# Side-chain changes in a nanobody against a Parabacteroides arabinofuranosidase domain

A tyrosine on one strand of the target stands out at this site, with a nanobody's framework resting against it and the CDR3 loop offering it hydrogen bonds. The target is an alpha-L-arabinofuranosidase C-terminal domain-containing protein from Parabacteroides, of which the sequence below may be a single domain. All structures and outcomes described here are computed, and none is measured.

Target: MEYEYTYQPVIRHYAVSGYDKQTNEVVIKLVNGENTPWNTSINLSNMKSVQSEGMQITLSGMDPDDENSYANPEKVVPVETVLKGIKPSFEMVCQPNSFTILRIPCER

Starting nanobody: EVKLVESGGGLVQPGGSLRLSCAASGSLSSLDIVGWYRQTPGKQRDLVADISNDGIIFYGDSVKGRFTISRDNTKNTVYLQMNSLKPEDTAVYYCYGKDEYDNEYWGQGTQVTVSS

Backbone model:
Amino acid sequence: MEYEYTYQPVIRHYAVSGYDKQTNEVVIKLVNGENTPWNTSINLSNMKSVQSEGMQITLSGMDPDDENSYANPEKVVPVETVLKGIKPSFEMVCQPNSFTILRIPCER
Amino acid sequence: EVKLVESGGGLVQPGGSLRLSCAASGSLSSLDIVGWYRQTPGKQRDLVADISNDGIIFYGDSVKGRFTISRDNTKNTVYLQMNSLKPEDTAVYYCYGKDEYDNEYWGQGTQVTVSS
């Protein structure tokens, strides 16, 4: 069993983003640690352009009482889907007990 | 090492407004993400809003449309404008930052209380 060595407080809902210069994509990581769906509002309006399609990678089946399952992907199988209809400002519904990665082609 | 110091919390009536400020001790631009989380006693910290260096913004469902995050790198400050406050917004609000090396930084928190 292998862990990230970074220490973090326990968090119910978490969102971060970065830009991948090699692929020209915004990479978004969303954690829903609750047993209910989580809506989050995502605003990319400061980007020069945002493509209408991207990739969504969802890791689900994590145990909400085991915080290590969010940091230990061996226990989950990623599901990749095409994310369509992306607008510069949109809402995302994250499944219960999930880790979601979005890769959205865009220029910054 | 970056230190984050919150200010602007306090007591406000329902429907009121507050503006939180978070001052960074180093350059704010060294943090890829800055934002705000909130916590009530006995519960885990919950995302309120955050904003990246590229201007990408997230809002939690319960605050969208009422709260606005902004960052001013020239003043080394991130702001949270909170409008139409409700009793359920009562919490300790923590400034949050993450640098390019995935180091995370938390402020000590500022209390916001929404009560008549």
């Amino acid at each position: 069993m292998e862990y990230e060595y970074t220490y973090q407080p326990v968090i119910r809902h978490y969102a971060v983003s970065g830009y991948d210069k090699q692929t020209n994509e915004v990479v978004i990581k969303l954690v829903n640690g609750e047993n209910t769906p989580w809506n989050t509002s995502i605003n990319l309006s400061n980007m020069k352009s945002v493509q209408s399609e991207g990739m969504q990678i969802t890791l689900s089946g994590m145990d909400p009482d085991d915080e290590n399952s969010y940091a230990n992907p061996e226990k989950v199988v990623p599901v990749e889907t095409v994310l369509k209809g992306i607008k510069p400002s949109f809402e995302m519904v994250c499944q219960p007990n999930s880790f979601t990665i979005l890769r959205i082609p865009c220029e910054r | 090492e970056v230190k984050l110091v919150e200010s602007g919390g306090g007591l406000v009536q329902p429907g009121g407004s507050l503006r939180l400020s978070c001052a960074a001790s180093g350059s704010l631009s060294s943090l890829d993400i800055v934002g705000w989380y909130r916590q009530t006693p006995g519960k885990q910290r919950d995302l309120v809003a955050d904003i990246s260096n590229d201007g990408i913004i997230f809002y939690g469902d319960s605050v969208k449309g009422r709260f606005t995050i902004s960052r001013d790198n020239t003043k080394n400050t991130v702001y949270l404008q909170m409008n139409s406050l409700k009793p359920e917004d009562t919490a300790v609000y923590y400034c949050y930052g993450k640098d390019e090396y995935d180091n995370e930084y938390w402020g000590q928190g500022t209390q916001v209380t929404v009560s008549s």

Numbering runs sequentially along each chain and follows no antibody scheme. The tyrosine is the target's Tyr14, which meets binder residues Tyr37, Tyr96 and Glu104. Binder residues 45, 47, 57 and 59 pair their backbones with the target's, while Ile56 and Phe58 of CDR2 lie against a largely nonpolar patch. The binder's Asp46, Asp54 and Lys64 form salt bridges with the target's Arg12, Arg108 and Glu91, respectively.

Every change is made in the binder. Each variant is built on the current lead, the best design so far, which at first is the starting nanobody.

## 1. Ile33→Leu/Asp50→Val

With Ile33→Leu/Asp50→Val, predicted binding improves. In CDR1, leucine keeps isoleucine's contact with the target's Val16 but lets go of Ser17. In CDR2, valine only grazes the target's Ala15, as aspartate did. The contacts do not explain the gain. Removing a charge beside a nonpolar methyl group may help, although neither change is tested alone. This variant becomes the current lead.

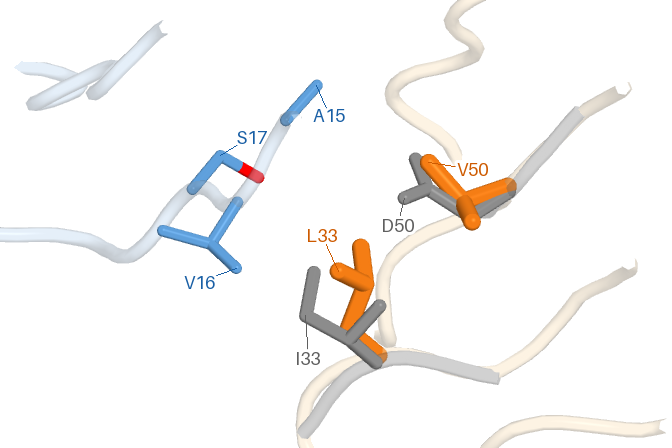
Ile33→Leu/Asp50→Val beside target Ala15, Val16 and Ser17, with old side chains in gray, new ones in orange and target residues in blue. Only one of the repeated predictions is pictured each time, with dashes for its possible hydrogen bonds; a bond that most other predictions lack is treated as absent in the text.

## 2. Gly55→Ser

Relative to the current lead, Gly55→Ser makes the modelled interaction neither stronger nor weaker. This CDR2 glycine lies just within reach of the target's Asn43 and Asn46, and serine makes firmer contact with Asn46. There appears to be room for a small polar side chain but little to gain from it. Glycine stays.

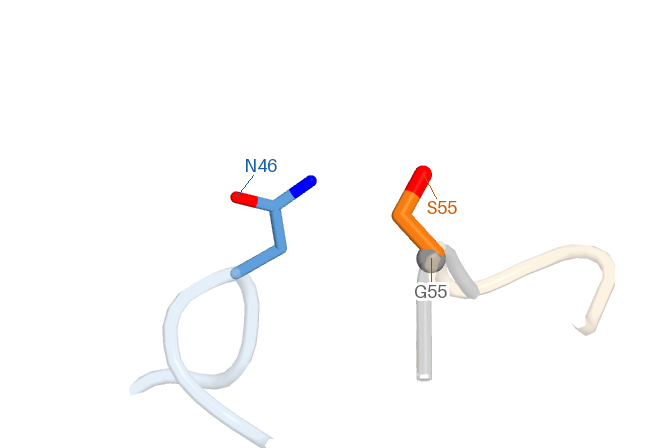
Gly55→Ser near target Asn46.

## 3. Leu33→Tyr/Phe58→Gly

Setting Leu33→Tyr/Phe58→Gly against the current lead gives the lead a large advantage in predicted binding. The variant cannot be placed reliably on the target, so its contacts are unknown. In the lead, Leu33 touches the target's Val16, and Phe58 spans Ala15, Ser17, Ile28, Leu30 and Ile42. Glycine would leave that patch bare, while tyrosine adds bulk in CDR1. Either could be responsible, and both are dropped.

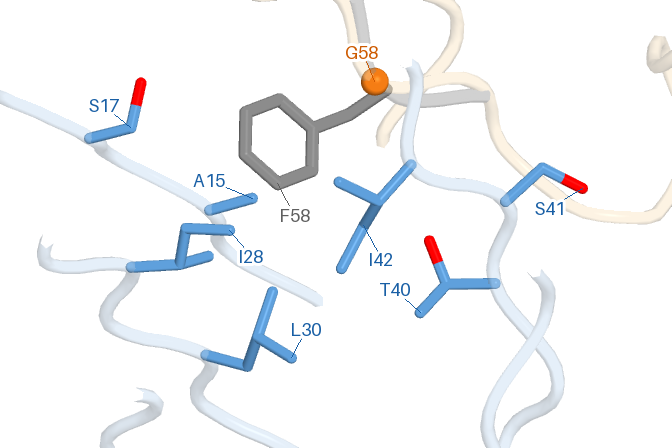
Phe58→Gly with target Ala15, Ile28, Leu30 and Ile42.

## 4. Asp54→Glu/Ile56→Leu

The Asp54→Glu/Ile56→Leu variant is predicted to bind much less tightly than the current lead. Glutamate preserves the salt bridge to the target's Arg108. Leucine keeps the target's Val26 and Leu44, gives up Met47 and reaches Ser17 and Ile28. Farther along, the binder's Tyr59 and Asp61 lose backbone hydrogen bonds to the target's Thr40 and Asn39, though new bonds form elsewhere. These two conservative CDR2 changes may together shift how the loop sits, and neither is kept.

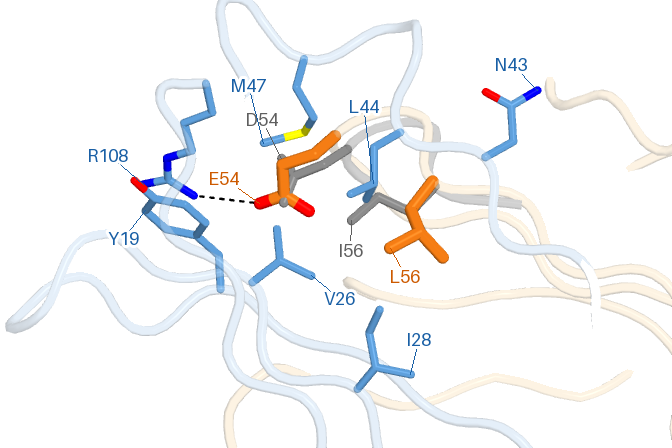
Asp54→Glu/Ile56→Leu among target Val26, Ile28, Leu44, Met47 and Arg108.

## 5. Ser52→His

With Ser52→His, predicted binding suffers. The CDR2 serine only brushes the target's Ser17, whereas histidine touches Val16 and hydrogen-bonds to both the backbone and side chain of Ser17. However, the binder's Leu47 loses its backbone pairing with the target's His13, and the binder's Asp54 loses its salt bridge to Arg108. The larger ring probably wins local contacts at the expense of the wider fit. Serine is retained.

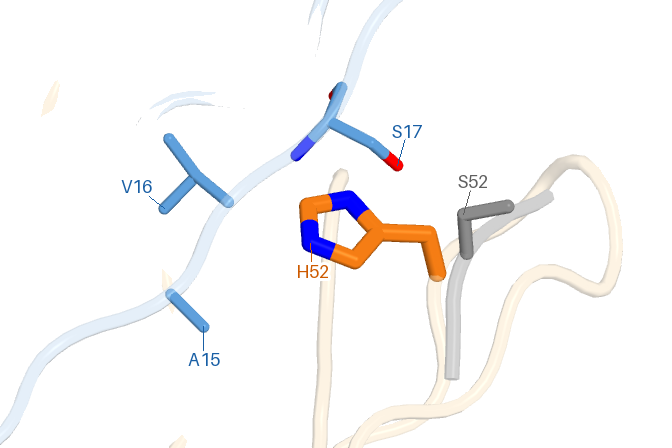
Ser52→His beside target Ala15, Val16 and Ser17.

## 6. Tyr59→Ser

Compared with the current lead, Tyr59→Ser leaves the predicted interaction about as strong. This CDR2 position hydrogen-bonds to the target's Thr40 and Ser41 through its backbone, and serine preserves those bonds. The binder's Lys64 slips away from the target's Ser41 at no evident cost. The ring seems dispensable where the main chain does the work, but the lead keeps its tyrosine.

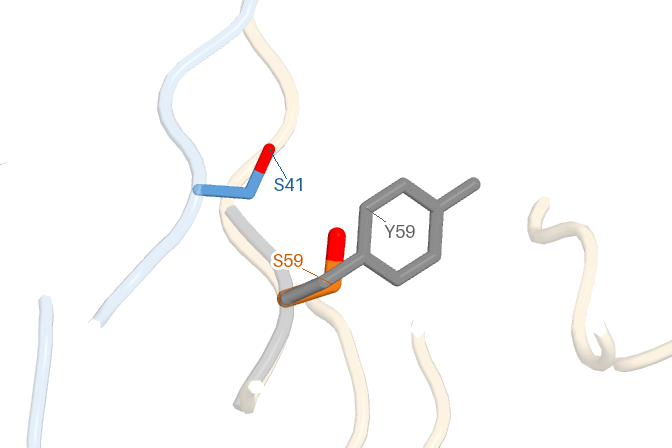
Tyr59→Ser next to target Ser41.

## 7. Phe58→Pro

Phe58→Pro against the current lead is roughly a tie in computed binding. Proline holds on to the target's Ala15 and Ser17 but no longer reaches Ile28, Leu30 or Ile42. Meanwhile, the binder's Leu33 gains contact with the target's Ser17, Leu47 meets Ala15, and Tyr37 hydrogen-bonds to the Ala15 backbone. A compact nonpolar residue may let these neighbors settle closer, offsetting the lost contacts. The lead is unchanged.

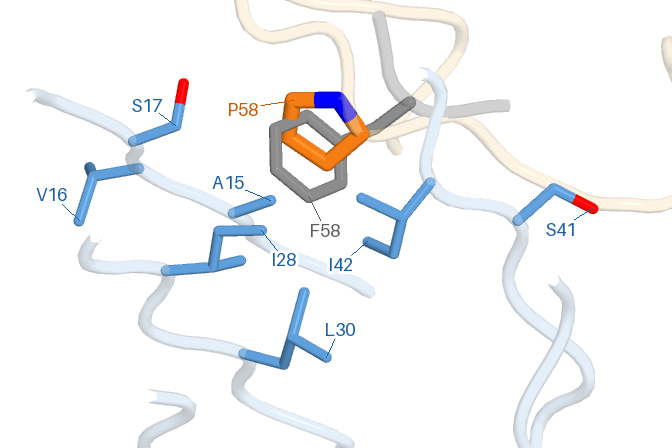
Phe58→Pro with target Ala15, Ser17, Ile28, Leu30 and Ile42.

## 8. Leu33→Tyr/Phe58→Asn

The complex with Leu33→Tyr/Phe58→Asn is expected to be far weaker than that of the current lead. Tyrosine keeps the contact with the target's Val16 and hydrogen-bonds to Tyr14, but the binder's Glu104 loses its own bond to Tyr14, and Lys98 leaves Val16. Asparagine touches only the target's Ala15. A polar amide is probably a poor match for this nonpolar patch, and the tyrosine may displace CDR3. Their effects cannot be separated, and neither is adopted.

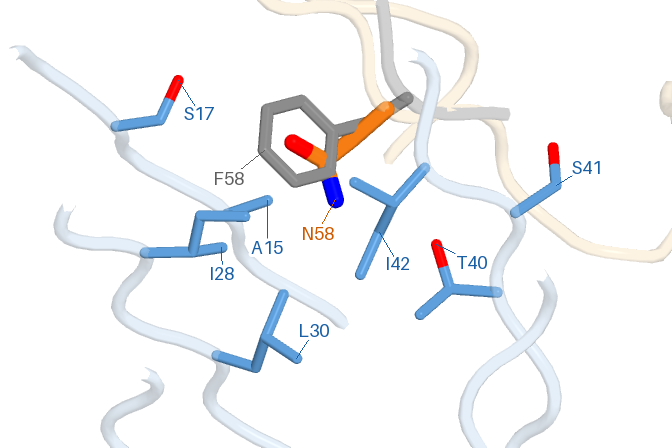
Phe58→Asn with target Ala15, Ile28, Leu30 and Ile42.

## 9. Phe58→Asp

With Phe58→Asp, predicted binding suffers severely. No dependable bound arrangement emerges, and this time a single change is responsible. A carboxylate in place of the ring would face the target's Ala15, Leu30 and Ile42, whose side chains cannot replace the water it must shed. The cost of burying that charge is the likely cause. Phenylalanine stays.

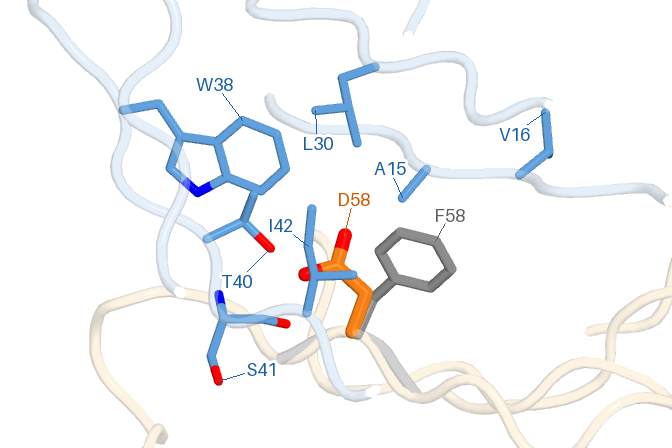
Phe58→Asp overlaid on the current lead's pose, near target Ala15, Leu30, Trp38 and Ile42.

## 10. Leu33→Asp/Ile57→Tyr

Relative to the current lead, Leu33→Asp/Ile57→Tyr makes the modelled interaction weaker. Aspartate still touches the target's Val16 and adds hydrogen bonds to Ser17. In CDR2, tyrosine keeps isoleucine's backbone pairing with the target's Asn43 and adds both packing and further hydrogen bonding there. These gains do not account for the decline. A charge beside Val16 may cost more than its bonds repay, but that remains untested on its own. Both changes are discarded.

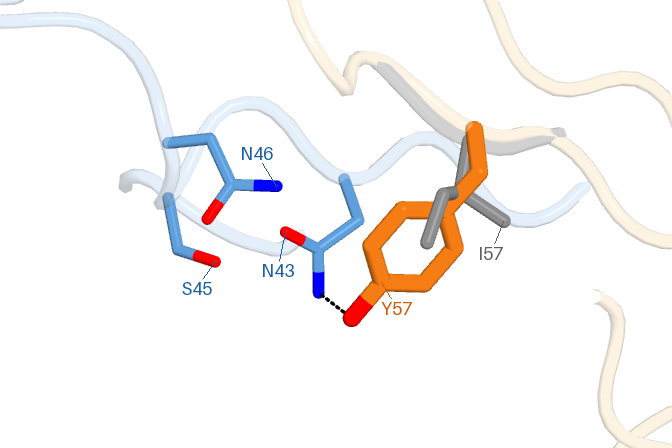
Ile57→Tyr beside target Asn43, Ser45 and Asn46.

## 11. Val50→Ile/Glu104→Asp

Between Val50→Ile/Glu104→Asp and the current lead, predicted binding favors the lead. Isoleucine sits against the target's Ala15, which valine only grazed. In CDR3, the shorter aspartate gives up glutamate's hydrogen bond to the target's Tyr14 and bonds to Gln8 instead, while the binder's Lys98 takes up a bond to Tyr14. That exchange may be a poor one, or isoleucine may crowd its surroundings. Neither change goes forward.

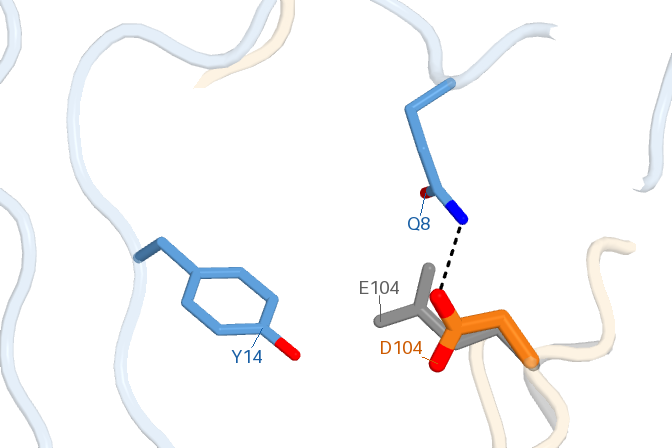
Glu104→Asp with target Gln8 and Tyr14.

## 12. Ile57→Leu/Lys98→Trp

The Ile57→Leu/Lys98→Trp variant is predicted to bind less tightly than the current lead. Leucine retains the backbone pairing with the target's Asn43 and also leans against that residue. In CDR3, tryptophan extends lysine's contact with the target's Val16 to Ser17. Elsewhere, the binder's Asp61 loses its backbone bond to the target's Asn39, and Lys64 loses packing against Glu91. Added bulk may loosen that edge of the interface, though which change would do so is unclear. The lead stands.

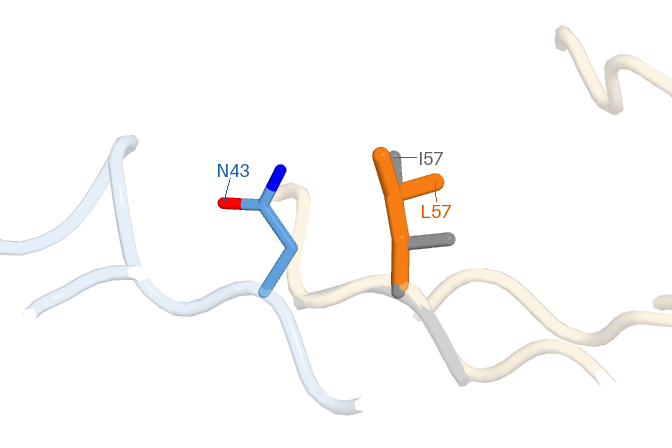
Ile57→Leu next to target Asn43.

## 13. Phe58→Tyr

With Phe58→Tyr, predicted binding falls sharply. The only addition is a hydroxyl group, yet the variant finds no trustworthy position on the target. Phenylalanine already reaches the target's Ile28, Leu30 and Ile42, so the hydroxyl plausibly has neither space nor a hydrogen-bond partner there. Aromatic character alone does not seem to satisfy this patch, and the change is rejected.

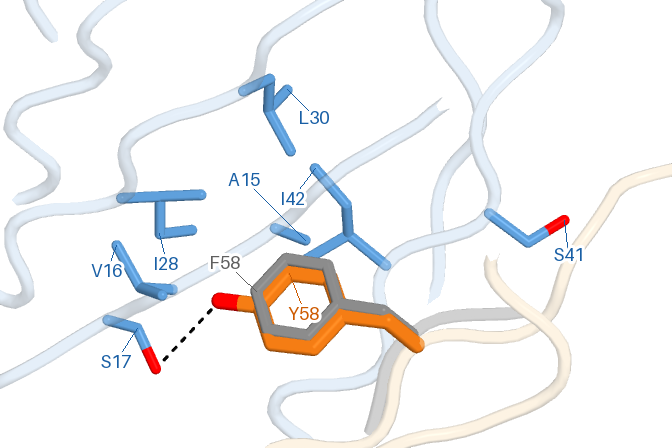
Phe58→Tyr facing target Ala15, Ile28, Leu30 and Ile42.

## 14. Ser52→Arg/Asp54→Asn

Compared with the current lead, Ser52→Arg/Asp54→Asn makes the expected interaction far weaker. The modelled placement is too uncertain to yield contacts. Arginine puts a long, positive side chain where serine just reached the target's Ser17, and asparagine removes the charge that paired with the target's Arg108. Crowding and poorer charge matching are both plausible causes. Neither change is retained.

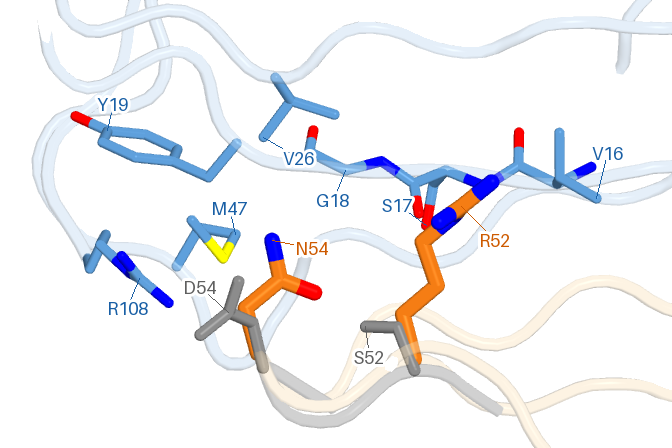
Ser52→Arg/Asp54→Asn overlaid on the current lead's pose, near target Ser17, Tyr19, Met47 and Arg108.

## 15. Phe58→Val

Setting Phe58→Val against the current lead gives the variant the advantage in predicted binding. Valine touches the target's Ala15 and Ile42, relinquishing Ser17, Ile28 and Leu30, and the binder's Tyr59 loses its bond to Thr40. As with proline, the binder's Leu33 gains the target's Ser17, Leu47 gains Ala15, and Tyr37 bonds to the Ala15 backbone. Valine may allow the same close approach while still reaching Ile42, and its branched shape suits an extended backbone. This variant becomes the current lead.

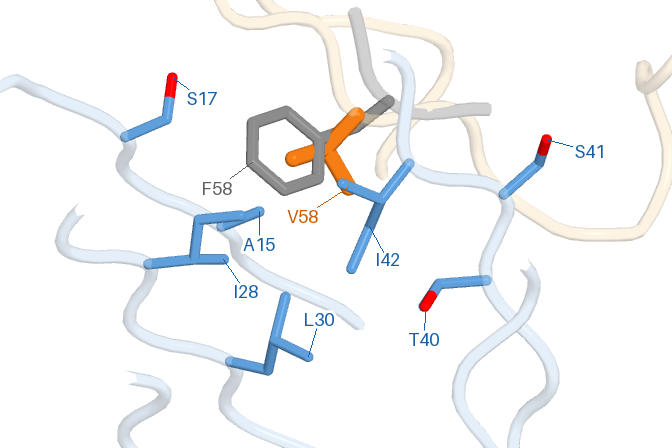
Phe58→Val with target Ala15, Ile28, Leu30 and Ile42.

## 16. Tyr59→His

The Tyr59→His variant is predicted to bind about as tightly as the current lead. Histidine keeps the backbone pairing with the target's Ser41 but loses tyrosine's packing against it. The binder's Lys43 also comes near the target's like-charged Arg12, without an evident penalty. As with serine, the main chain appears to be what counts at position 59. Tyrosine remains.

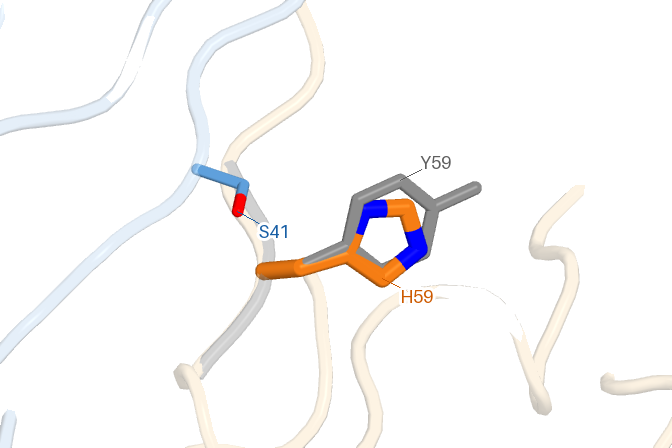
Tyr59→His next to target Ser41.

## 17. Leu33→Tyr/Ser52→Thr

With Leu33→Tyr/Ser52→Thr, predicted binding suffers greatly. Tyrosine again touches the target's Val16 and bonds to Tyr14, but gives up leucine's contact with Ser17. Threonine presses against Ser17, which serine only skirted. The binder's Ile56 loses both its backbone bond and its packing there, and Val50 leaves the target's Ala15. The larger side chains may hold CDR2 away from this strand. Tyr33 has now accompanied a large predicted loss with each of its partners, which casts suspicion on it without isolating it. The lead is kept.

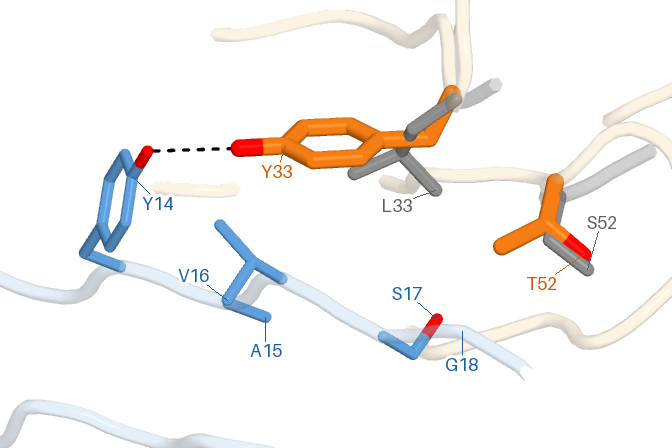
Leu33→Tyr/Ser52→Thr along the target strand from Tyr14 to Gly18.

## 18. Ser52→Thr/Val58→Thr

Relative to the current lead, Ser52→Thr/Val58→Thr makes the computed interaction weaker. Thr52 again meets the target's Ser17, and the binder's Ile56 again loses its hold there, this time losing Met47 as well. Thr58 resembles valine in shape but carries a hydroxyl in place of a methyl, and it keeps the target's Ala15 while losing Ile42. Crowding at 52 and polarity at 58 could both contribute. Neither change is carried forward.

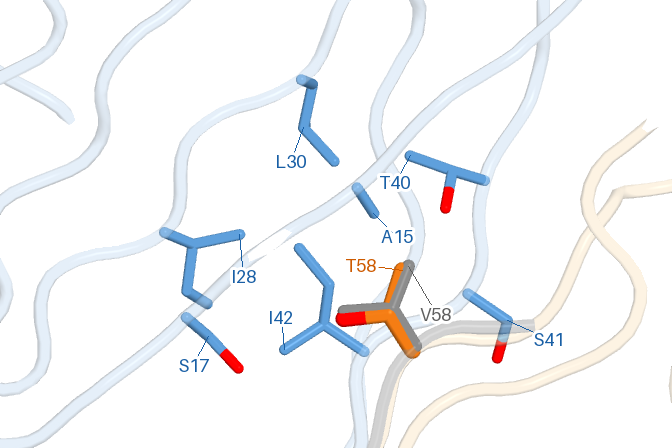
Val58→Thr with target Ala15, Ile28, Leu30 and Ile42.

## What the target asks of a binder

The best design overall is variant 15, which carries Ile33→Leu/Asp50→Val/Phe58→Val. Its interface is modelled with confidence, and it is predicted to bind far better than the starting nanobody.

Final nanobody: EVKLVESGGGLVQPGGSLRLSCAASGSLSSLDLVGWYRQTPGKQRDLVAVISNDGIIVYGDSVKGRFTISRDNTKNTVYLQMNSLKPEDTAVYYCYGKDEYDNEYWGQGTQVTVSS

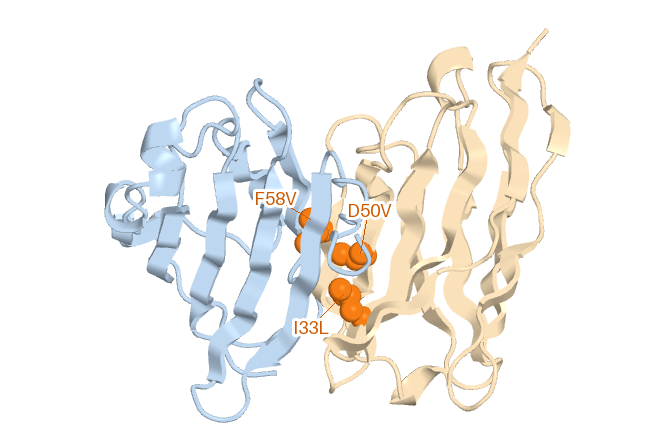
The whole final complex, with the target in pale blue, the binder in pale orange and the side chains that differ from the start as orange spheres.

The predictions favor a binder that lies close along the target's strands. Binder residues 45, 47, 57, 59 and 61 pair their backbones with the target's Arg12, His13, Asn43, Ser41 and Asn39, and the side chain at 59 has some freedom. The binder's Tyr37, Tyr96 and Glu104 surround the target's Tyr14, and Ile56 covers a patch that includes Val26, Ile28 and Met47. The original salt bridges from the binder's Asp46, Asp54 and Lys64 all persist.

Position 58 gives the clearest guidance. Predicted binding is best with compact, nonpolar valine, while phenylalanine and proline are tolerated and aspartate and tyrosine are strongly disfavored. Modest nonpolar residues at 33 and 50 are favored as a pair, and position 52 does best with its small serine.

The predictions argue against charge or polarity at 58, extra bulk at 52 and, less certainly, tyrosine at 33. They also counsel against judging a change by its new hydrogen bonds, since several variants gain local contacts while the predicted fit of the whole interface worsens.